Mutating a minibinder against an integrase DNA-binding domain

The target is an integrase DNA-binding domain-containing protein from Alphaproteobacteria, possibly just one domain of it. Its binding site combines strands rich in arginine and lysine, neighbouring loops, and a partly helical stretch at the C-terminus.

Target sequence: MAQAKLTKRTLDALTAPETGQTFVWDTEIKGFGVRIGAAGTKTFVIQYMNTEGRIRRVKLGRFGVLTVDQARDLAKIKLGAVASGEDPAEDARRARNEMNVSELCEW

The starting binder, 86 residues long: HHYHLDFEKLEDFILDLGLNVEDTEVQRRVYEGQAELRRAYKANGGNGGPLTPEERKYLRQIIDIMEASGEFSPEAIAVLKEVANA

In silico complex, binder last:
């Protein structure tokens, strides 16, 4: 399991996998991490176990839109909500079910 | 009137849909399809225009894998189908 203290320097040094996505987990906040896609984009995520015992992952935002510090603060909030019994992954799933083509295309 | 596809957003959307996929073989096949699509996109210049017929073929292959798996919502698949047919 790849782990590192997430900083701008460590994120800038990450290399993209040939396919799919890989993850690096923060050593300071359990469950906070970054996803690296094959195209080289880096996206902050959280990972936790929900009340049903399933591992869930939720996107926080892209590196470059969020700073590492902003993402860490957001991770604390979301992971705190999980500790209180919420399931942010289910909320994100519902939001995606309402996405449309205009969100992928620009005029 | 024409769409200008944001290919980076399309790739991110597909990766986001895979965040909670439990079947590793489904995940692997989707990722392989995505790599084929990206290779075709780059070979065709990657200019942000509508997908070429070759790129649409690769996207439809990804959609077929997703539908057959049962692990993706019908709404998400419908979005991808609209992109493939735009």
């Amino acid at each position: 399991m790849a782990q590192a203290k997430l900083t701008k320097r460590t994120l800038d040094a990450l290399t993209a996998p040939e396919t799919g996505q890989t993850f690096v987990w923060d050593t300071e906040i359990k469950g906070f991490g970054v996803r690296i896609g094959a195209a080289g984009t880096k996206t902050f995520v959280i990972q936790y176990m929900n009340t049903e015992g399933r591992i869930r992952r939720v996107k926080l935002g892209r590196f470059g839109v969020l700073t590492v510090d902003q993402a860490r603060d957001l991770a604390k909030i979301k992971l705190g909500a999980v500790a209180s019994g919420e399931d942010p992954a289910e909320d994100a799933r519902r939001a995606r079910n309402e996405m449309n083509v205009s969100e992928l295309c620009e005029w | 009137h024409h769409y200008h596809l944001d290919f980076e957003k399309l790739e991110d959307f597909i990766l986001d849909l895979g965040l909670n996929v439990e079947d590793t073989e489904v995940q692997r096949r989707v990722y392989e399809g995505q790599a084929e699509l990206r290779r075709a996109y780059k070979a065709n210049g990657g200019n942000g225009g509508p997908l070429t017929p070759e790129e649409r073929k690769y996207l439809r292959q990804i959609i077929d894998i997703m539908e057959a798996s049962g692990e993706f919502s019908p709404e998400a698949i419908a979005v991808l189908k609209e992109v493939a047919n735009a």

All structures and outcomes here are computed predictions about the interface, not measurements.

In the starting model, the binder's first helix sets acidic side chains against target Arg35, Lys59 and Arg62. Its second helix reaches target Gln21 and Ala38, while its N-terminal loop and fourth helix meet the target's C-terminal stretch. Each variant is made from, and compared with, the current lead, initially this design.

L10R/F13Y/E75D is predicted to impair binding severely. Beforehand, binder Leu10 grazes target Leu104, Phe13 rests on target Met99, and Glu75 lies against target Asn97. The variant has no reliable bound arrangement. Adding polar groups beside a hydrophobic patch may be costly, but the three mutations cannot be separated.

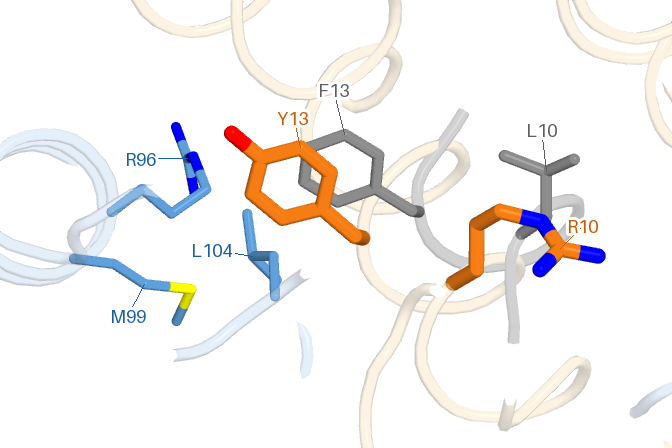
F13Y and L10R near target Arg96, Met99 and Leu104, with old side chains gray, new ones orange and target residues blue. Only one of the repeated predictions is pictured each time, with dashes for its possible hydrogen bonds; the text goes by what most predictions agree on, which may be fewer bonds.

D12Q scores far below the current lead. Binder Asp12 forms a salt bridge with target Arg62, and with glutamine the binder cannot be placed confidently. A neutral amide cannot replace that ion pair, suggesting that the charge matters.

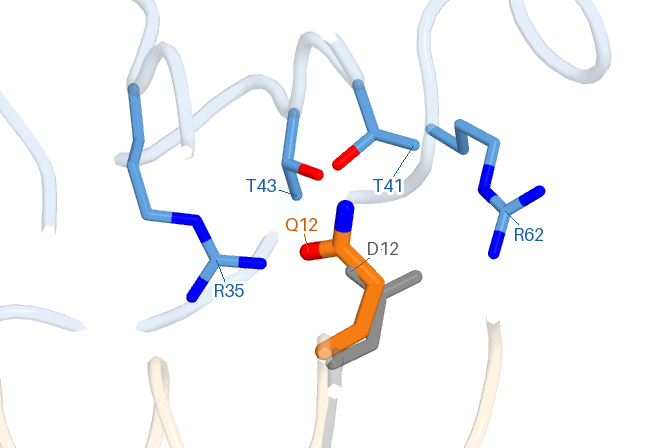
D12Q laid onto the earlier pose, with target Arg35, Thr41, Thr43 and Arg62.

H4E is predicted to improve binding and becomes the current lead. Either residue, in the binder's N-terminal loop, makes a main-chain hydrogen bond with target Glu106. Glutamate actually brings like charges together, so the local contacts do not explain the gain. Elsewhere, binder Glu8 gains a backbone hydrogen bond with target Arg62, and binder Asp16 switches its salt bridge from target Lys59 to Arg96.

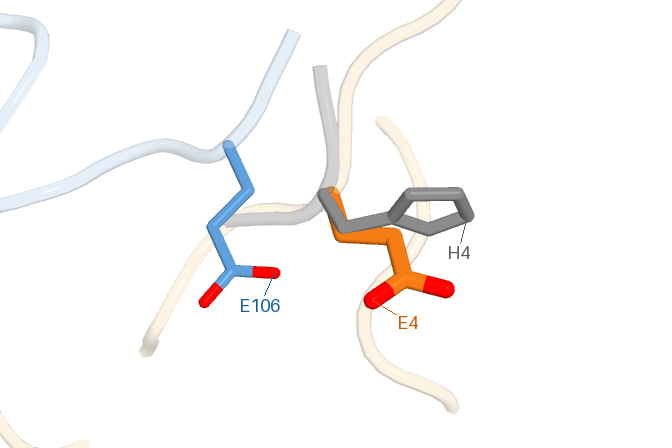
H4E beside target Glu106, with the old binder laid onto the new pose.

N20D sharply impairs predicted binding. Binder Asn20, in the loop after helix 1, leans on target Arg56 and hydrogen-bonds to the backbone of target Arg57. Aspartate instead forms salt bridges with target Arg56 and Arg96, and the distant contacts gained with H4E disappear. Asparagine's side chain can donate a hydrogen bond whereas aspartate's cannot, which may be the crucial difference.

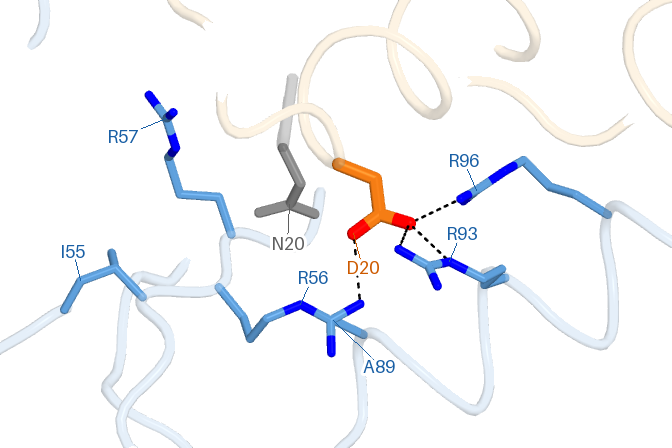
N20D among target Arg56, Arg57, Arg93 and Arg96.

Q27H falls far below the current lead. Gln27, on binder helix 2, hydrogen-bonds to target Gln21, and the histidine variant yields no trustworthy complex. Perhaps the shorter, stiffer side chain cannot reach the same partner.

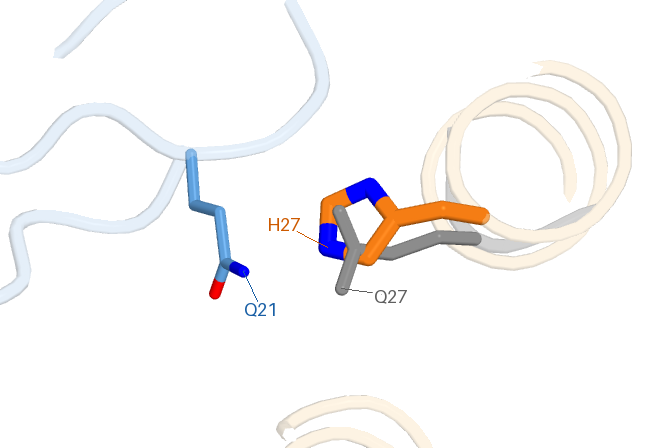
Q27H beside target Gln21.

With R38P, predicted binding is badly impaired. Binder Arg38 sits against target Ala39, close to the like charge of target Arg62. Proline leaves the binder's placement uncertain, plausibly because it lacks a backbone amide hydrogen and distorts helix 2.

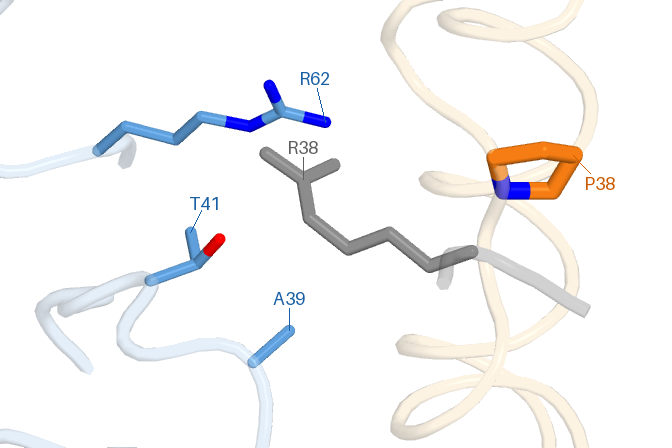
R38P with target Ala39, Thr41 and Arg62.

E8D scores above the current lead and is carried forward with H4E. On binder helix 1, Glu8 touches target Arg62 and makes a backbone hydrogen bond with it. Aspartate keeps both contacts and adds a salt bridge, so one fewer methylene seems to position the carboxylate better. Binder Leu5 and Asp6 also settle against target Leu104 and Cys105, respectively.

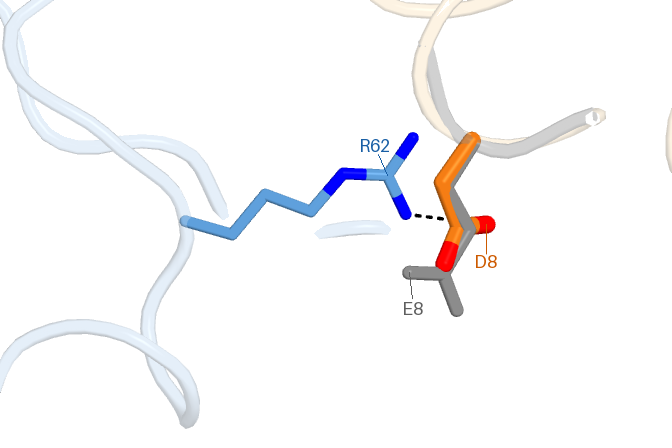
E8D beside target Arg62.

N20D, made on this new lead, again scores far lower. The aspartate pairs with target Arg56, Arg93 and Arg96 but gives up the hydrogen bond to the backbone of target Arg57. Extra charge pairing apparently does not compensate.

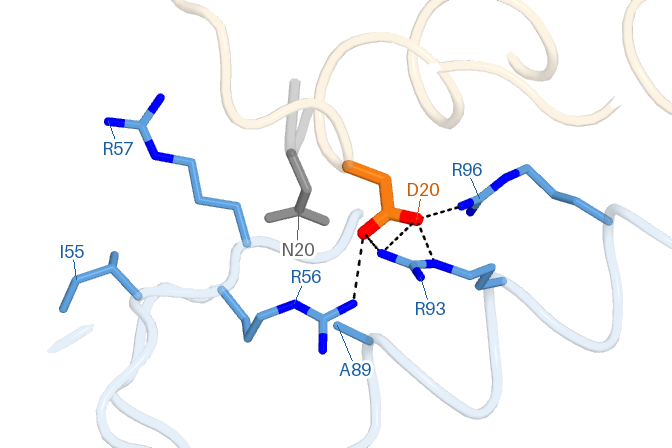
N20D with target Ile55, Arg56, Arg57, Arg93 and Arg96.

N20D/Q27K/V79K is predicted to impair binding greatly. It replaces the binder amides that bond to target Arg57 and Gln21, along with Val79, which sits on helix 4 against target Asn100 and Val101. No dependable pose emerges. N20D is damaging alone, so this says little about either lysine.

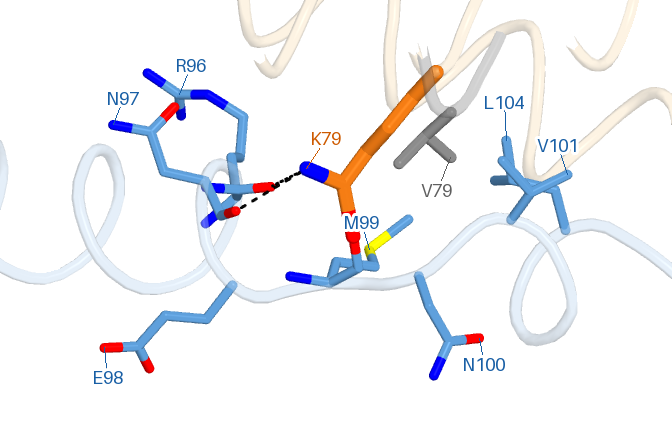
V79K with target Arg96 through Val101 and Leu104.

Q34M/K42R/V79K improves predicted binding, and all three mutations join the current lead. On binder helix 2, Met34 only brushes target Arg35, as glutamine did, and Arg42 keeps lysine's hydrogen bond to the backbone of target Ala39. Binder Lys79 changes most: it still touches target Val101 but now hydrogen-bonds to the backbone of target Arg96, Asn97 and Met99.

Carbonyls at the end of a helix suit an ammonium group, making Lys79 a plausible contributor, though no variant isolates it. Binder Glu11 and Arg39 also gain contacts with target Thr41 and Ala38, respectively. Meanwhile, binder Ser73 loses its hydrogen bond to target Asn97, and the recent packing by binder Leu5 and Asp6 is lost.

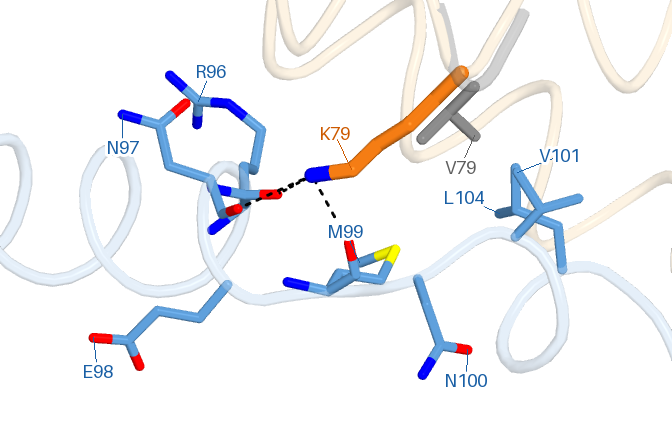
V79K near target Arg96, Asn97, Met99 and Val101.

On this background, N20D scores far below the current lead once more. Salt bridges to target Arg56 and Arg96 replace the bond to the target's Arg57 backbone, and binder Glu11 and Leu15 lose their packing against target Thr41 and Thr43. The missing backbone bond is the loss common to each test of this mutation alone.

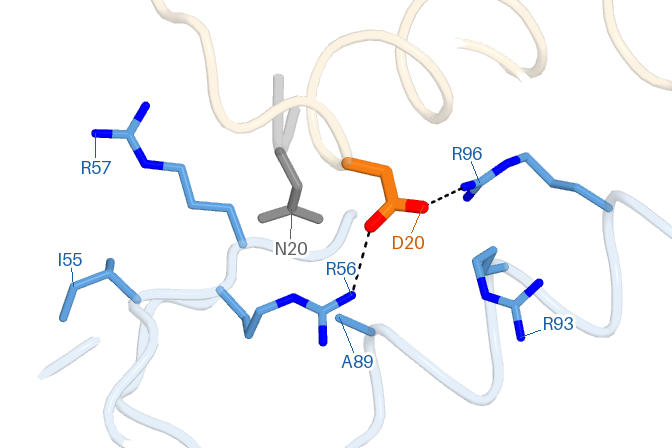
N20D near target Arg56, Arg57, Ala89 and Arg96.

D16N is expected to impair binding severely. Asp16, on binder helix 1, lies against target Lys59 and Arg96 and forms a salt bridge with the lysine. Asparagine has nearly the same shape, yet gives no convincing complex, which points to the lost charge.

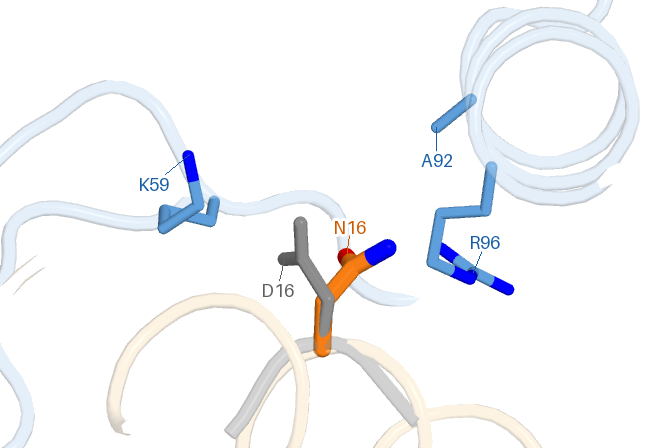
D16N laid onto the earlier pose, with target Lys59, Ala92 and Arg96.

E4Q/D6N/E32P lands far below the current lead. Binder Glu4 and Asp6 make main-chain hydrogen bonds with target Glu106 and Leu104, while binder Glu32 hardly reaches target Thr19. The variant cannot be positioned reliably. Proline within helix 2 is a natural suspect, but removing the loop's negative charges could also matter.

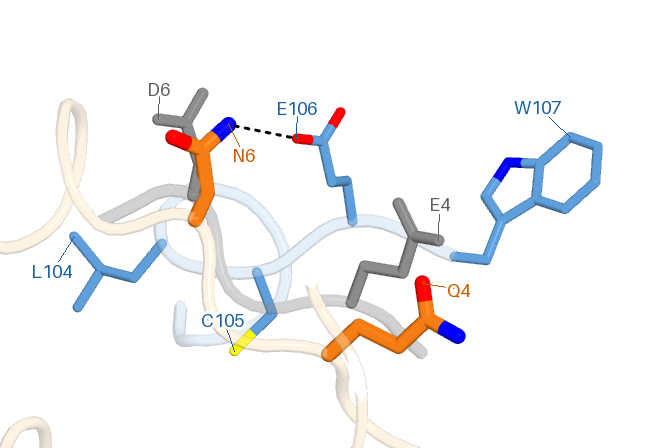
D6N and E4Q alongside target Leu104, Cys105, Glu106 and Trp107.

R38E strongly impairs modelled binding. Glutamate stays against target Ala39, removes the like-charge pairing with target Arg62, and hydrogen-bonds to target Thr41. However, binder Glu11 loses its own hydrogen bond and packing with that threonine. The two carboxylates may be competing for one site.

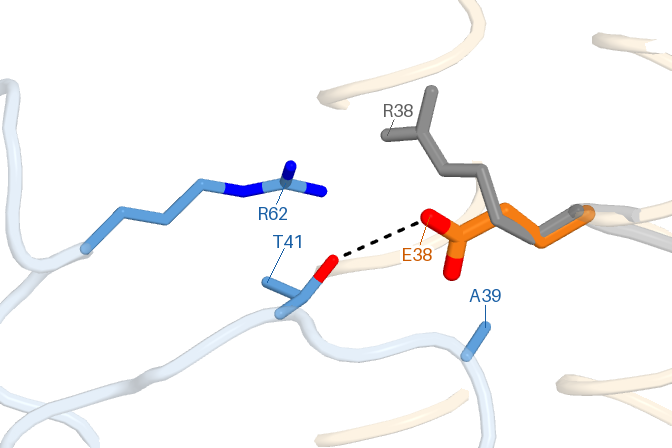
R38E with target Ala39, Thr41 and Arg62.

Y3H leaves predicted binding about the same and is not kept. Binder Tyr3 rests on target Cys105 and Trp107, whereas histidine only skims target Glu106. That aromatic packing seems to contribute little.

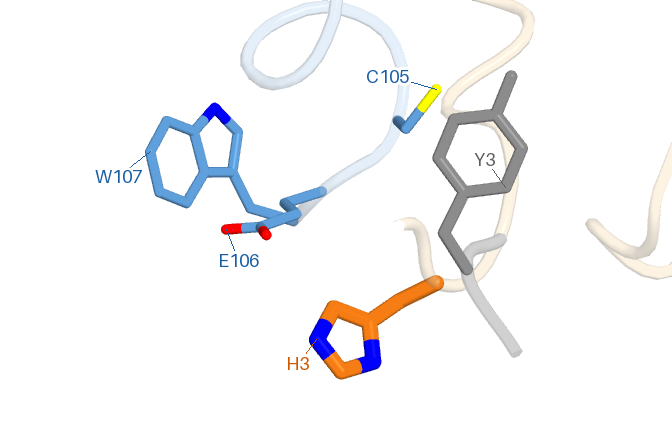
Y3H near target Cys105, Glu106 and Trp107.

E11L/L15V/K79R scores far below the current lead. Leucine cannot reproduce binder Glu11's hydrogen bond to target Thr41 or its salt bridge with target Arg62. Valine has less reach than binder Leu15, which lies against target Arg35 and Thr43, and arginine may not fit the backbone site used by binder Lys79. With three mutations and no credible pose, the cause remains open.

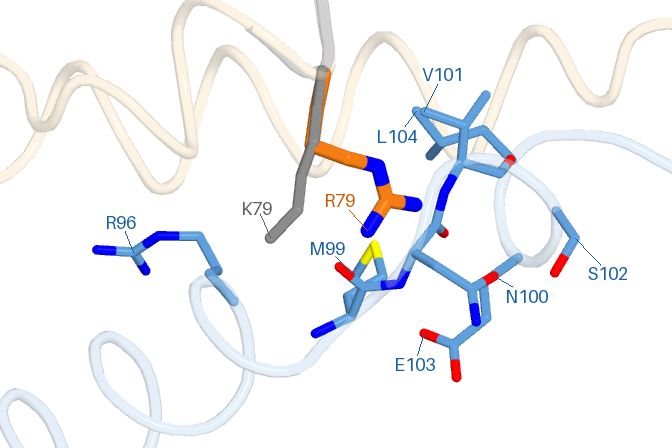
K79R laid onto the earlier pose, near target Arg96, Met99 and Val101.

The best design overall is H4E/E8D/Q34M/K42R/V79K, which scores far above the start and has a confidently predicted interface.

Its sequence: HHYELDFDKLEDFILDLGLNVEDTEVQRRVYEGMAELRRAYRANGGNGGPLTPEERKYLRQIIDIMEASGEFSPEAIAKLKEVANA

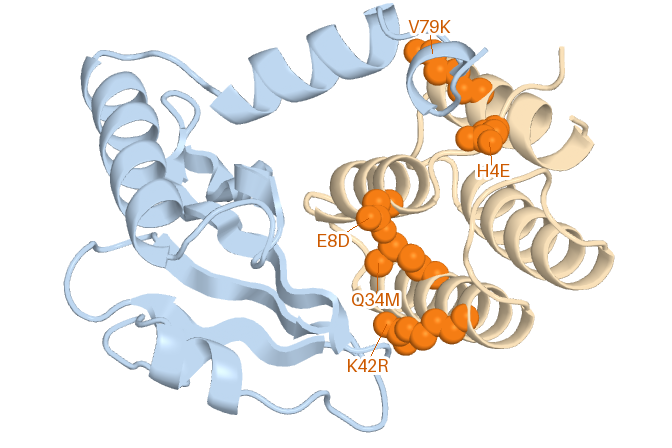
The whole final complex, with the target pale blue, the binder pale orange and the side chains that differ from the start as orange spheres.

For this target, the predictions favor an acidic first helix facing the basic strands: binder Asp8, Glu11 and Asp12 around target Arg62, and binder Asp16 at target Lys59. Single mutations support the aspartates at positions 8, 12 and 16. They also favor neutral amides at binder Asn20 and Gln27, which bond to the backbone of target Arg57 and to target Gln21.

The best model places hydrophobic binder Phe13 against target Met99 and Leu104, and binder Leu15 and Leu19 against the strands, while binder Arg39, Arg42 and Lys79 donate hydrogen bonds to the target's backbone. None of these is tested alone. Binder position 3 tolerates histidine, whereas position 38 does much better with arginine than with glutamate or proline. The predictions argue against neutralizing binder Asp12 or Asp16, putting proline in helix 2, or trading binder Asn20's hydrogen bond for salt bridges, however basic its surroundings.